# Minibinder variants against an XRE family transcriptional regulator

The target was an XRE family transcriptional regulator from Actinomycetes.

Target sequence: MNDQSTIGAAVARTVRSLRAGHGWSLDQLAVRAGVSKGVLVALEQGRGNPNLGTLIRISQALGVPLTRLVQVEEEPAVRVFPPERQVVLWRGPDGGSGVLLAGSEARPSVELWRWELRPGEPRHSDPHAPGTREILYVEEGTLTVTVDGQSHPVEAGSAALFAGDRPHSYSNEGTTVCRFVLTVLDL

Starting binder sequence: SNKEFDPKAVQQLMDVVLENKNDEAKLAEKREELRPIYRAEIKRINPGVTDDEADEIFNYIFDMGVKYARELSPDQVALALYALLGYVAALR

Structure prediction before any mutation:
């Protein structure tokens, strides 16, 4: 957690810069954002403790997302994605799942997924951007990987690398659960 | 005590915006279903906010989630929304 003075300085610089880019006075930004001038003066001087609602209003008036105002921390060398932050993005009819474990927000992008397919569950995927590659490792069961209509069984303990920018799908044609981890690279 | 949004609430929002991004009536219905959950979460994370302030913050979160769902692939929506909620939780 960043300390309060560090956050305040970054917000102050960003708000001042964006306001100046619009050619607005402090009074004009205050009116547009629906906040007091005193709050803005203190904020731009690196003082005060504006609540989140105030920061939202300022970001909306300036035409930027809230995350643009809070650019305090340098990009960390390591980003940890704990299990409680996992997002389920696919649910199979028999209880399978596709869970995004980690990833980057912009290109070049890398994503790590955990997949579970119950017997008979297919997961189709549309082609990704040109040059996208996918690599997976089967932890349990046997996964059928189909690329351009050609199927390839991948047994537990094996990995597969393929072009994700072609039509492809994953299926479990076996009788037990299939679990695999998947990395998607979009350079 | 936990300074982060409950993962169950995050998953609920994700499901709502991805499933209903082009259905304004369903989005309006789901916003009202999620509102009490998120109001409670926002006030838990930041006990100093009023109900009205919590609702303003929630409306912003929901609107951004819908915007993301309309502009980004589902995996990128998840990453963007997670980042937004992390910032909201940290800013108190």
């Amino acid at each position: 957690m960043n300390d309060q003075s560090t956050i305040g300085a970054a917000v102050a610089r960003t708000v001042r810069s964006l306001r100046a880019g619009h050619g607005w006075s402090l009074d004009q930004l205050a009116v547009r954002a629906g906040v007091s001038k005193g709050v803005l003066v203190a904020l731009e001087q690196g003082r005060g403790n504006p609540n989140l609602g105030t920061l939202i209003r300022i970001s909306q008036a300036l035409g930027v997302p809230l995350t643009r105002l809070v650019q305090v921390e340098e990009e960390p060398a390591v980003r940890v994605f704990p299990p409680e932050r996992q997002v389920v993005l696919w649910r199979g009819p028999d209880g399978g799942s596709g869970v995004l474990l980690a990833g980057s927000e912009a290109r070049p992008s890398v994503e790590l997924w955990r997949w579970e397919l119950r017997p008979g569950e297919p997961r189709h995927s549309d082609p990704h951007a040109p040059g996208t590659r996918e690599i997976l490792y089967v932890e349990e069961g046997t996964l059928t990987v189909t690329v351009d209509g050609q199927s390839h069984p991948v047994e537990a303990g094996s990995a597969a690398l393929f072009a994700g920018d072609r039509p492809h799908s994953y299926s479990n044609e076996g009788t037990t659960v299939c679990r695999f981890v998947l990395t998607v690279l979009d350079l | 005590s936990n300074k982060e949004f409950d993962p169950k609430a995050v998953q609920q929002l994700m499901d709502v915006v991805l499933e209903n991004k082009n259905d304004e009536a369903k989005l309006a219905e789901k916003r009202e279903e999620l509102r009490p959950i998120y109001r409670a979460e926002i006030k838990r994370i930041n006990p100093g906010v009023t109900d009205d302030e919590a609702d303003e913050i929630f409306n912003y979160i929901f609107d951004m989630g819908v915007k993301y769902a309309r502009e980004l692939s589902p995996d990128q929506v998840a990453l963007a929304l997670y980042a937004l909620l992390g910032y909201v939780a940290a800013l108190r």

All structures and binding outcomes described here were computed rather than measured.

## Round 1: D75A

Binder D75, in helix 4, lay against target E111 and W113, with its carboxylate near the like charge of E111. Replacing it with alanine raised predicted affinity sharply, and this variant became the running best. A75 kept both neighbors and added target L100, while binder P74 met target L89. The mutation probably relieved charge repulsion and suited the largely nonpolar surroundings.

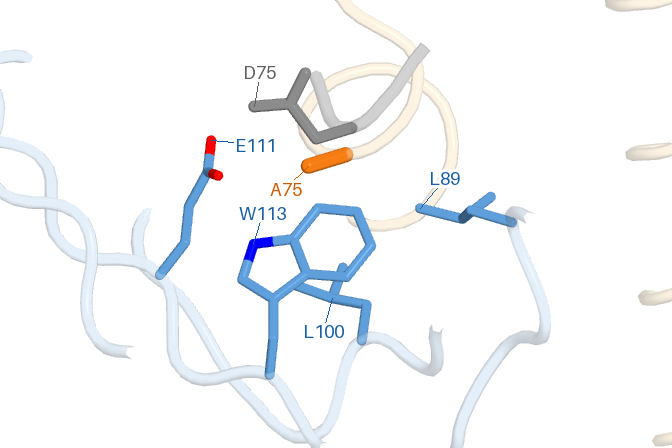
D75A among target L89, L100, E111 and W113, with the old side chain gray, the new one orange and target residues blue. Throughout, dashed lines are the polar contacts of just the one model drawn; the description keeps to bonds found in a majority of the models.

## Round 2: M64V

In helix 3, binder M64 only grazed target P65. Predicted binding was essentially unchanged with valine, and methionine stayed. The shorter side chain had no lasting target contact, and the salt bridge from binder E4 to target R85 also disappeared, suggesting that neither interaction contributed much.

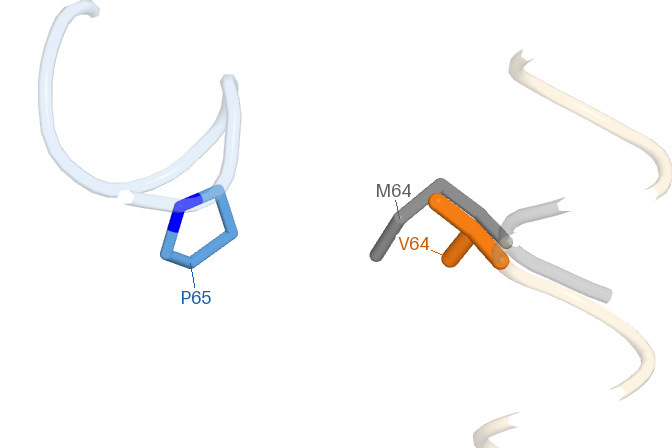
M64V beside target P65.

## Round 3: A75V

Valine replaced binder A75, which touched target L100, E111 and W113. Computed binding went down, so the running best kept alanine. V75 reached the same residues, and the contacts alone did not explain the loss. Its branched side chain may have crowded the site or suited the helix less well.

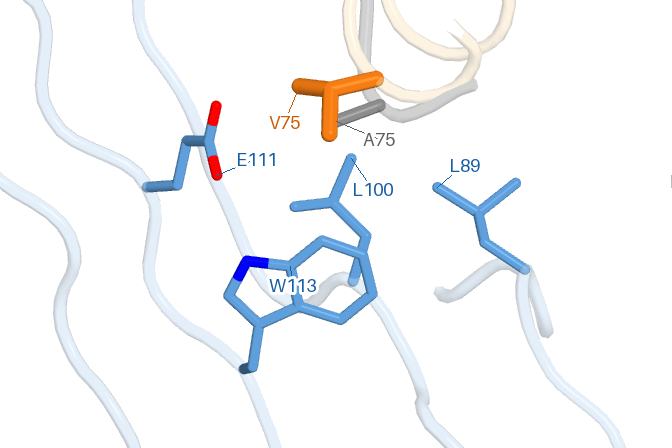
A75V with target L89, L100, E111 and W113.

## Round 4: A90Y

Binder A90, at the end of helix 4, brushed target N2. Mutation to tyrosine was predicted to be harmless, but was not carried forward. Y90 lay against target M1, N2, D3 and I7 and hydrogen-bonded to the backbone of N2, D3 and Q4. Chain ends are often mobile, which could explain why these contacts added so little.

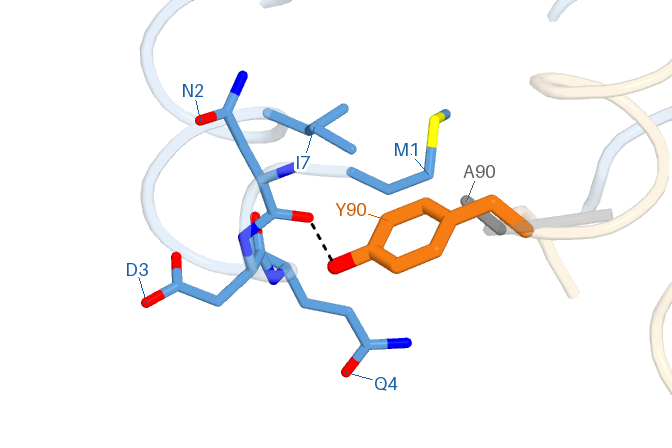
A90Y near target M1, N2, D3, Q4 and I7.

## Round 5: P74V

Binder P74, early in helix 4, rested against target L89. Valine there was predicted to impair binding, and proline was retained. V74 still touched L89, as binder M14 and A78 now did, but A78 lost target V87. Proline's rigid ring may have helped position the start of the helix.

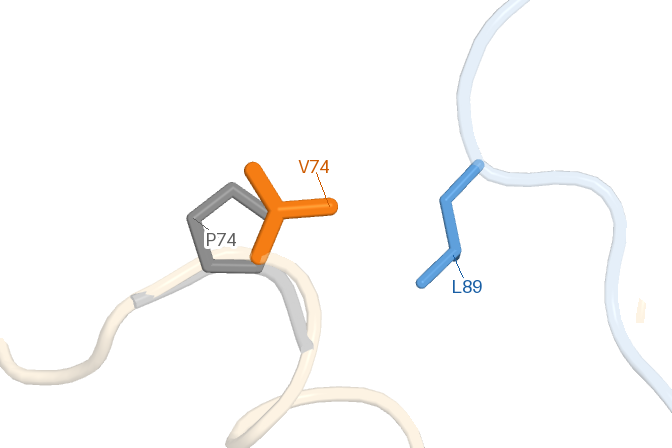
P74V next to target L89.

## Round 6: A75K

This mutation put lysine at binder position 75, where alanine contacted target L100, E111 and W113. Predicted affinity fell steeply, and the running best stood. The variant could not be placed reliably, leaving its contacts unknown. Although lysine could in principle pair with E111, it was probably too long or too costly to bury here.

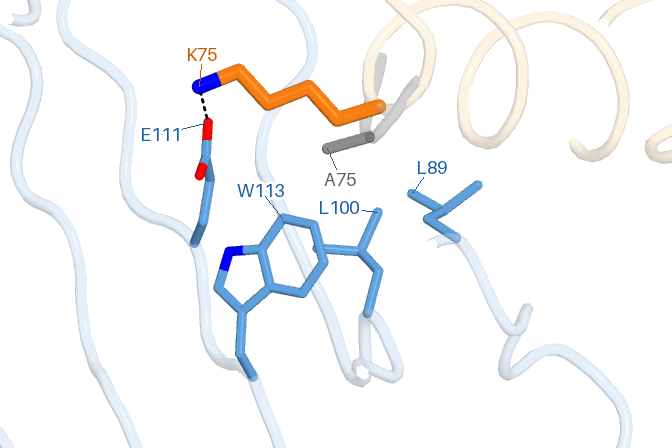
A75K with target L89, L100, E111 and W113.

## Round 7: L79Y

Binder L79, in helix 4, sat against target L100, G103, S104 and E105. Exchanging it for tyrosine was predicted to be very harmful, so leucine remained. Y79 reached target F81 and A102 and hydrogen-bonded to the backbone of A102 and G103, but binder Q76 lost its hydrogen bond to the target S104 backbone. The larger ring may have displaced a more valuable interaction than any it made.

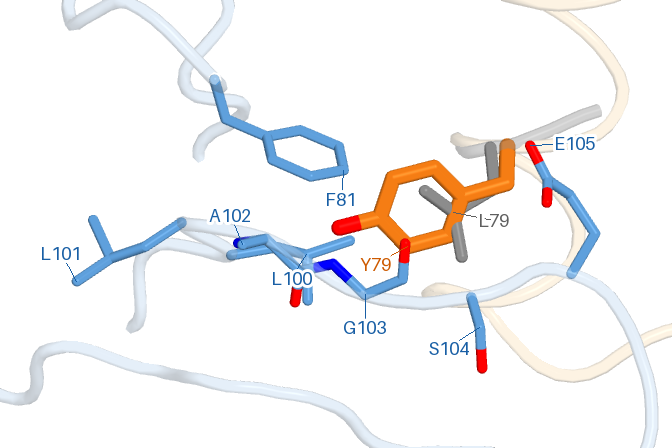
L79Y with target F81 and the stretch from L100 to E105.

## Round 8: Y87V

Further along helix 4, binder Y87 contacted target T67 and V70. Computed binding went up with valine, and the mutation joined D75A in the running best. The valine kept both contacts and added target L66, which binder L84 now also touched. A smaller nonpolar side chain probably let the helix settle closer to this hydrophobic patch.

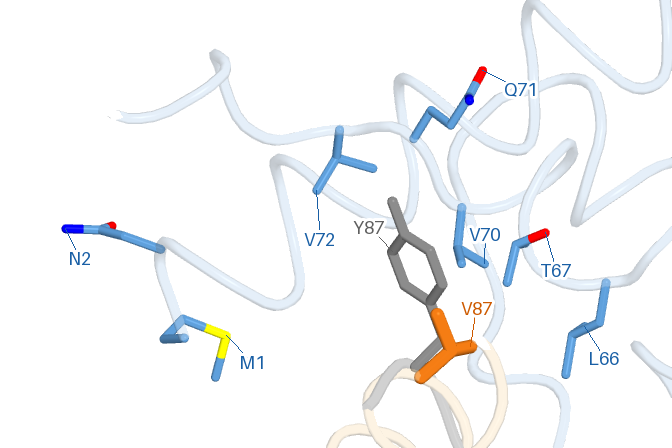
Binder Y87V with nearby target residues, including L66, T67 and V70.

## Round 9: A80Q

Binder A80, in helix 4, had no persistent contact with the target. Glutamine left predicted binding about the same and was not adopted in this round. Q80 lay along target E105 and hydrogen-bonded to its backbone. Losses elsewhere may have offset this: binder E4, L79 and L91 lost interactions with target R85, S104 and I7, respectively.

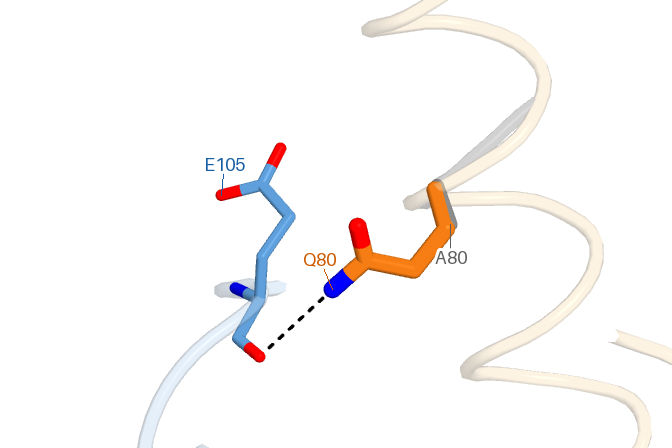
A80Q beside target E105.

## Round 10: R92L

The binder's terminal residue, R92, shared a backbone-to-backbone hydrogen bond with target L52. Computed binding held level when it became leucine, so arginine stayed. L92 made a nonpolar contact with L52 instead, while binder V88 lost L52 and binder L84 lost target L66. The exchange appeared roughly even.

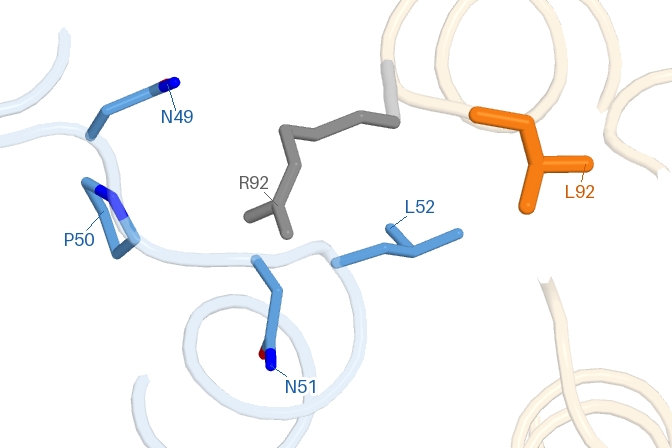
R92L with target N49, P50, N51 and L52.

## Round 11: Q76F

Phenylalanine replaced binder Q76, the helix 4 residue that hydrogen-bonded to the backbone of target S104. Predicted binding was greatly reduced, and the mutation was dropped. F76 touched target S109 instead, and binder L91 lost target I7. A phenyl ring cannot replace an amide's hydrogen bond, and the similar result with L79Y suggested that this bond was an anchor.

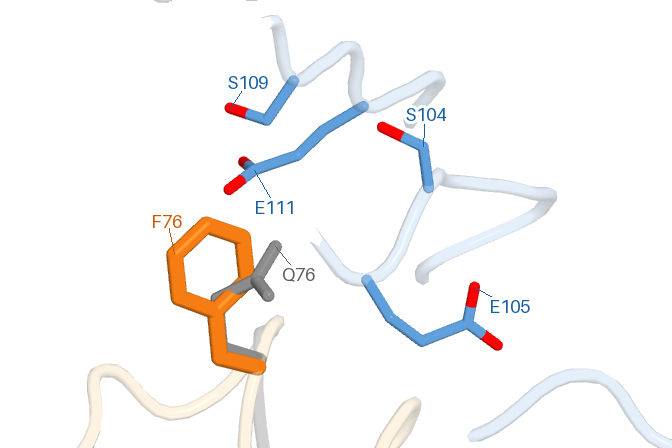
Q76F among target S104, E105, S109 and E111.

## Round 12: M14I/A80Q

Isoleucine replaced binder M14, which touched target V87 from helix 1, and glutamine replaced binder A80, which had no regular partner. Together they were predicted to improve binding, and both entered the running best. I14 still met target V87, and Q80 hydrogen-bonded to the target E105 backbone. Binder P74, A75 and L79 lost target L89, W113 and S104, respectively.

A80Q alone had been neutral on the same background, which pointed to M14I, either by itself or in concert with Q80. The less flexible isoleucine may have fitted the target strand better, though the contacts did not establish this.

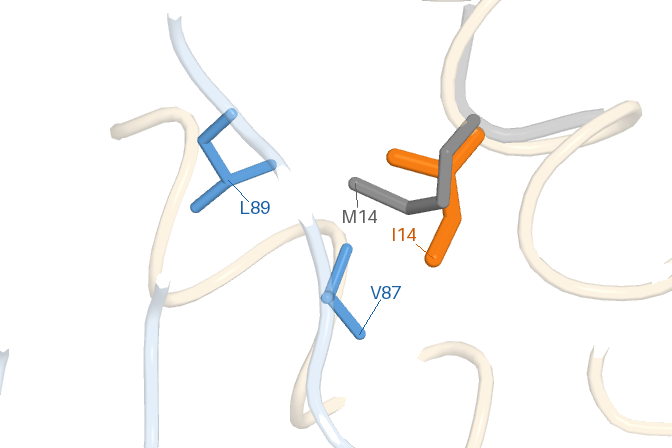
M14I with target V87 and L89.

## Round 13: A75P

Binder A75 now touched target L100 and E111. Proline in its place was predicted to be harmless, without displacing the running best. P75 added target L89 and W113. Being compact, uncharged and often tolerated near a helix's start, proline plausibly fitted where valine and the charged residues had fared worse than alanine.

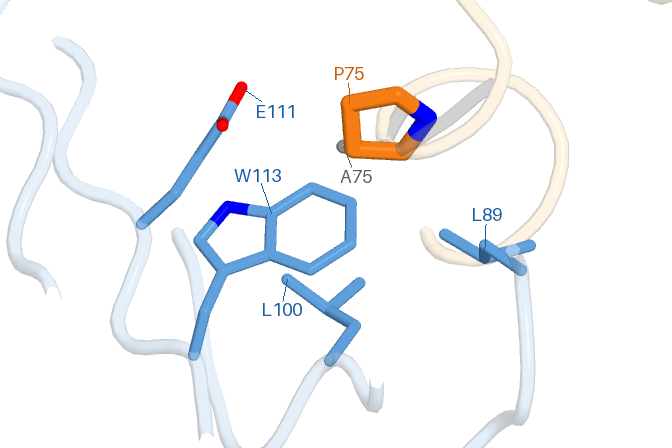
A75P among target L89, L100, E111 and W113.

## Round 14: N59D/R92L

Aspartate replaced binder N59, a helix 3 residue without a stable target contact, and leucine replaced binder R92, whose backbone bonded to target L52. Predicted affinity hardly moved, and neither mutation was kept. D59 also found no partner, so it probably mattered little. L92 again touched L52, while binder L84 lost target L66.

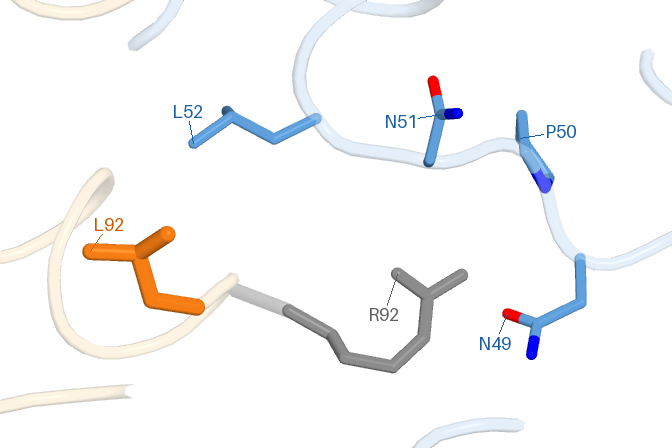
R92L near target N49, P50, N51 and L52.

## Round 15: A83K

In helix 4, binder A83 made only glancing contact with target T67 and E105. With lysine, predicted binding was unchanged, as was the running best. K83 lay more fully against both residues but showed no salt bridge to E105. The position seemed to have room for a long side chain without rewarding it.

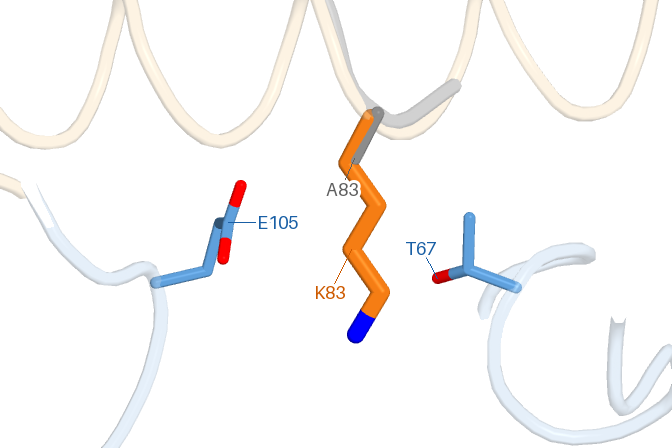
A83K with target T67 and E105.

## Round 16: R92L

Leucine was tried alone again at binder R92, the backbone partner of target L52, now with M14I/A80Q present. The mutation was predicted to be neutral and was set aside. L92 touched L52 and binder L91 gained target L55, but binder L84 and V88 lost target L66 and L52, respectively. Hydrophobic contact was apparently just redistributed.

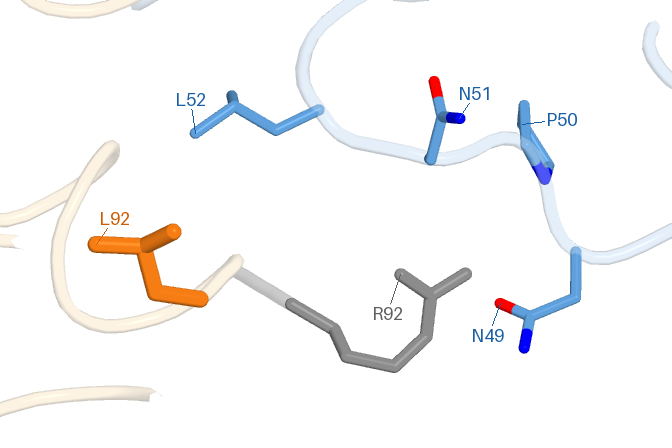
R92L beside target N49, P50, N51 and L52.

## Round 17: N2E

Binder N2, in the opening loop, did not consistently reach the target. Glutamate made no appreciable difference to computed binding, and asparagine stayed. E2 had no lasting contact either, so the added charge was probably too remote to matter.

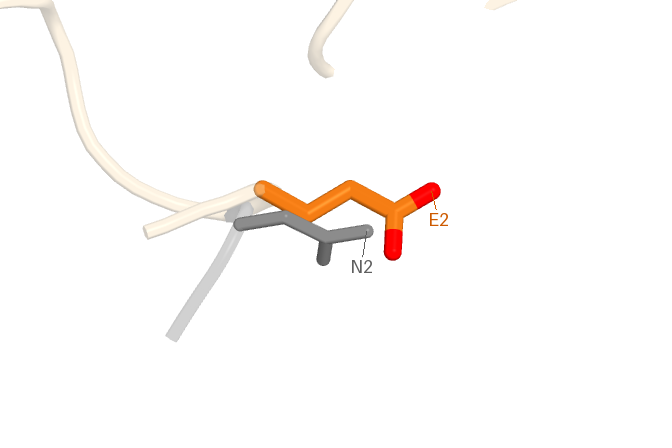
Binder N2E, with no target residue close enough to be drawn.

## Round 18: A83S

Serine replaced binder A83, which skimmed target T67 and E105. Predicted affinity stayed level, and the running best kept alanine. S83 touched the same residues just as lightly, while binder A75 regained target W113. Together with A83K, this suggested a tolerant position.

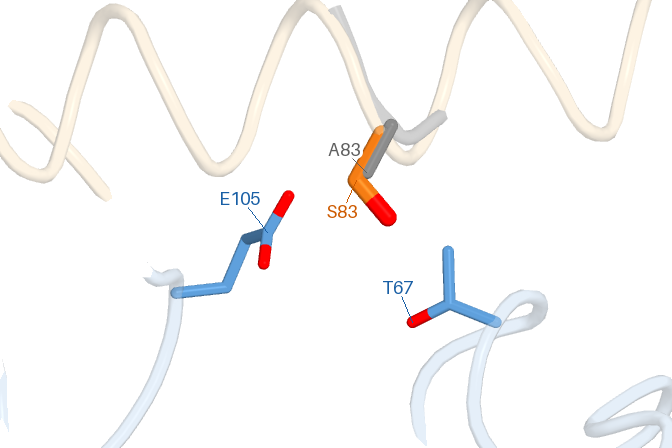
A83S beside target T67 and E105.

## The overall best: M14I/D75A/A80Q/Y87V

The design from round 12 was the overall best, with predicted binding greatly improved over the start and a confidently modelled interface.

Final binder sequence: SNKEFDPKAVQQLIDVVLENKNDEAKLAEKREELRPIYRAEIKRINPGVTDDEADEIFNYIFDMGVKYARELSPAQVALQLYALLGVVAALR

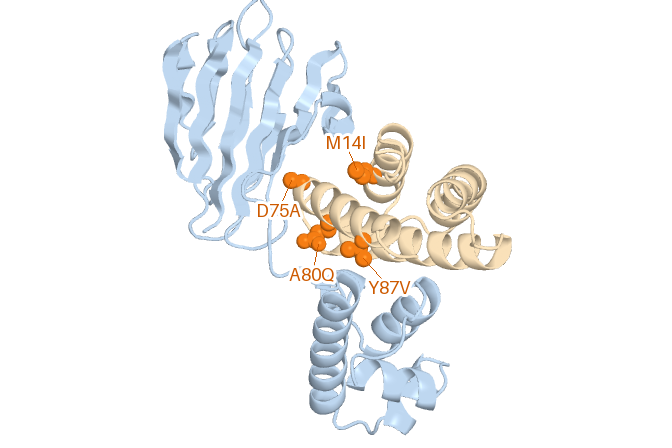
The final complex, with the target pale blue, the binder pale orange and side chains that differ from the start as orange spheres.

## What the predictions favored

Binder helix 4 carried much of the interface. The predictions favored a compact, uncharged residue at 75, alanine or proline, facing target L100 and E111. They preferred proline at 74, glutamine at 76 for the target S104 backbone, leucine at 79 against target L100 and G103, and valine at 87 against target L66, T67 and V70. Isoleucine at binder position 14 was favored in combination with glutamine at 80.

Other contacts in the final model went untested. Binder E4, D15 and E56 formed salt bridges with target R85, R91 and R57, respectively. Binder Q11 and Y60 hydrogen-bonded to the backbone of target V88 and L66, and binder I57, V88 and L91 gathered around target L52.

The mutations tried at binder positions 2, 59, 64, 83, 90 and 92 brought no predicted gain, even when they added contacts. The predictions argued against charge or branching at 75, valine at 74, and the aromatic side chains tried at 76, 79 and 87.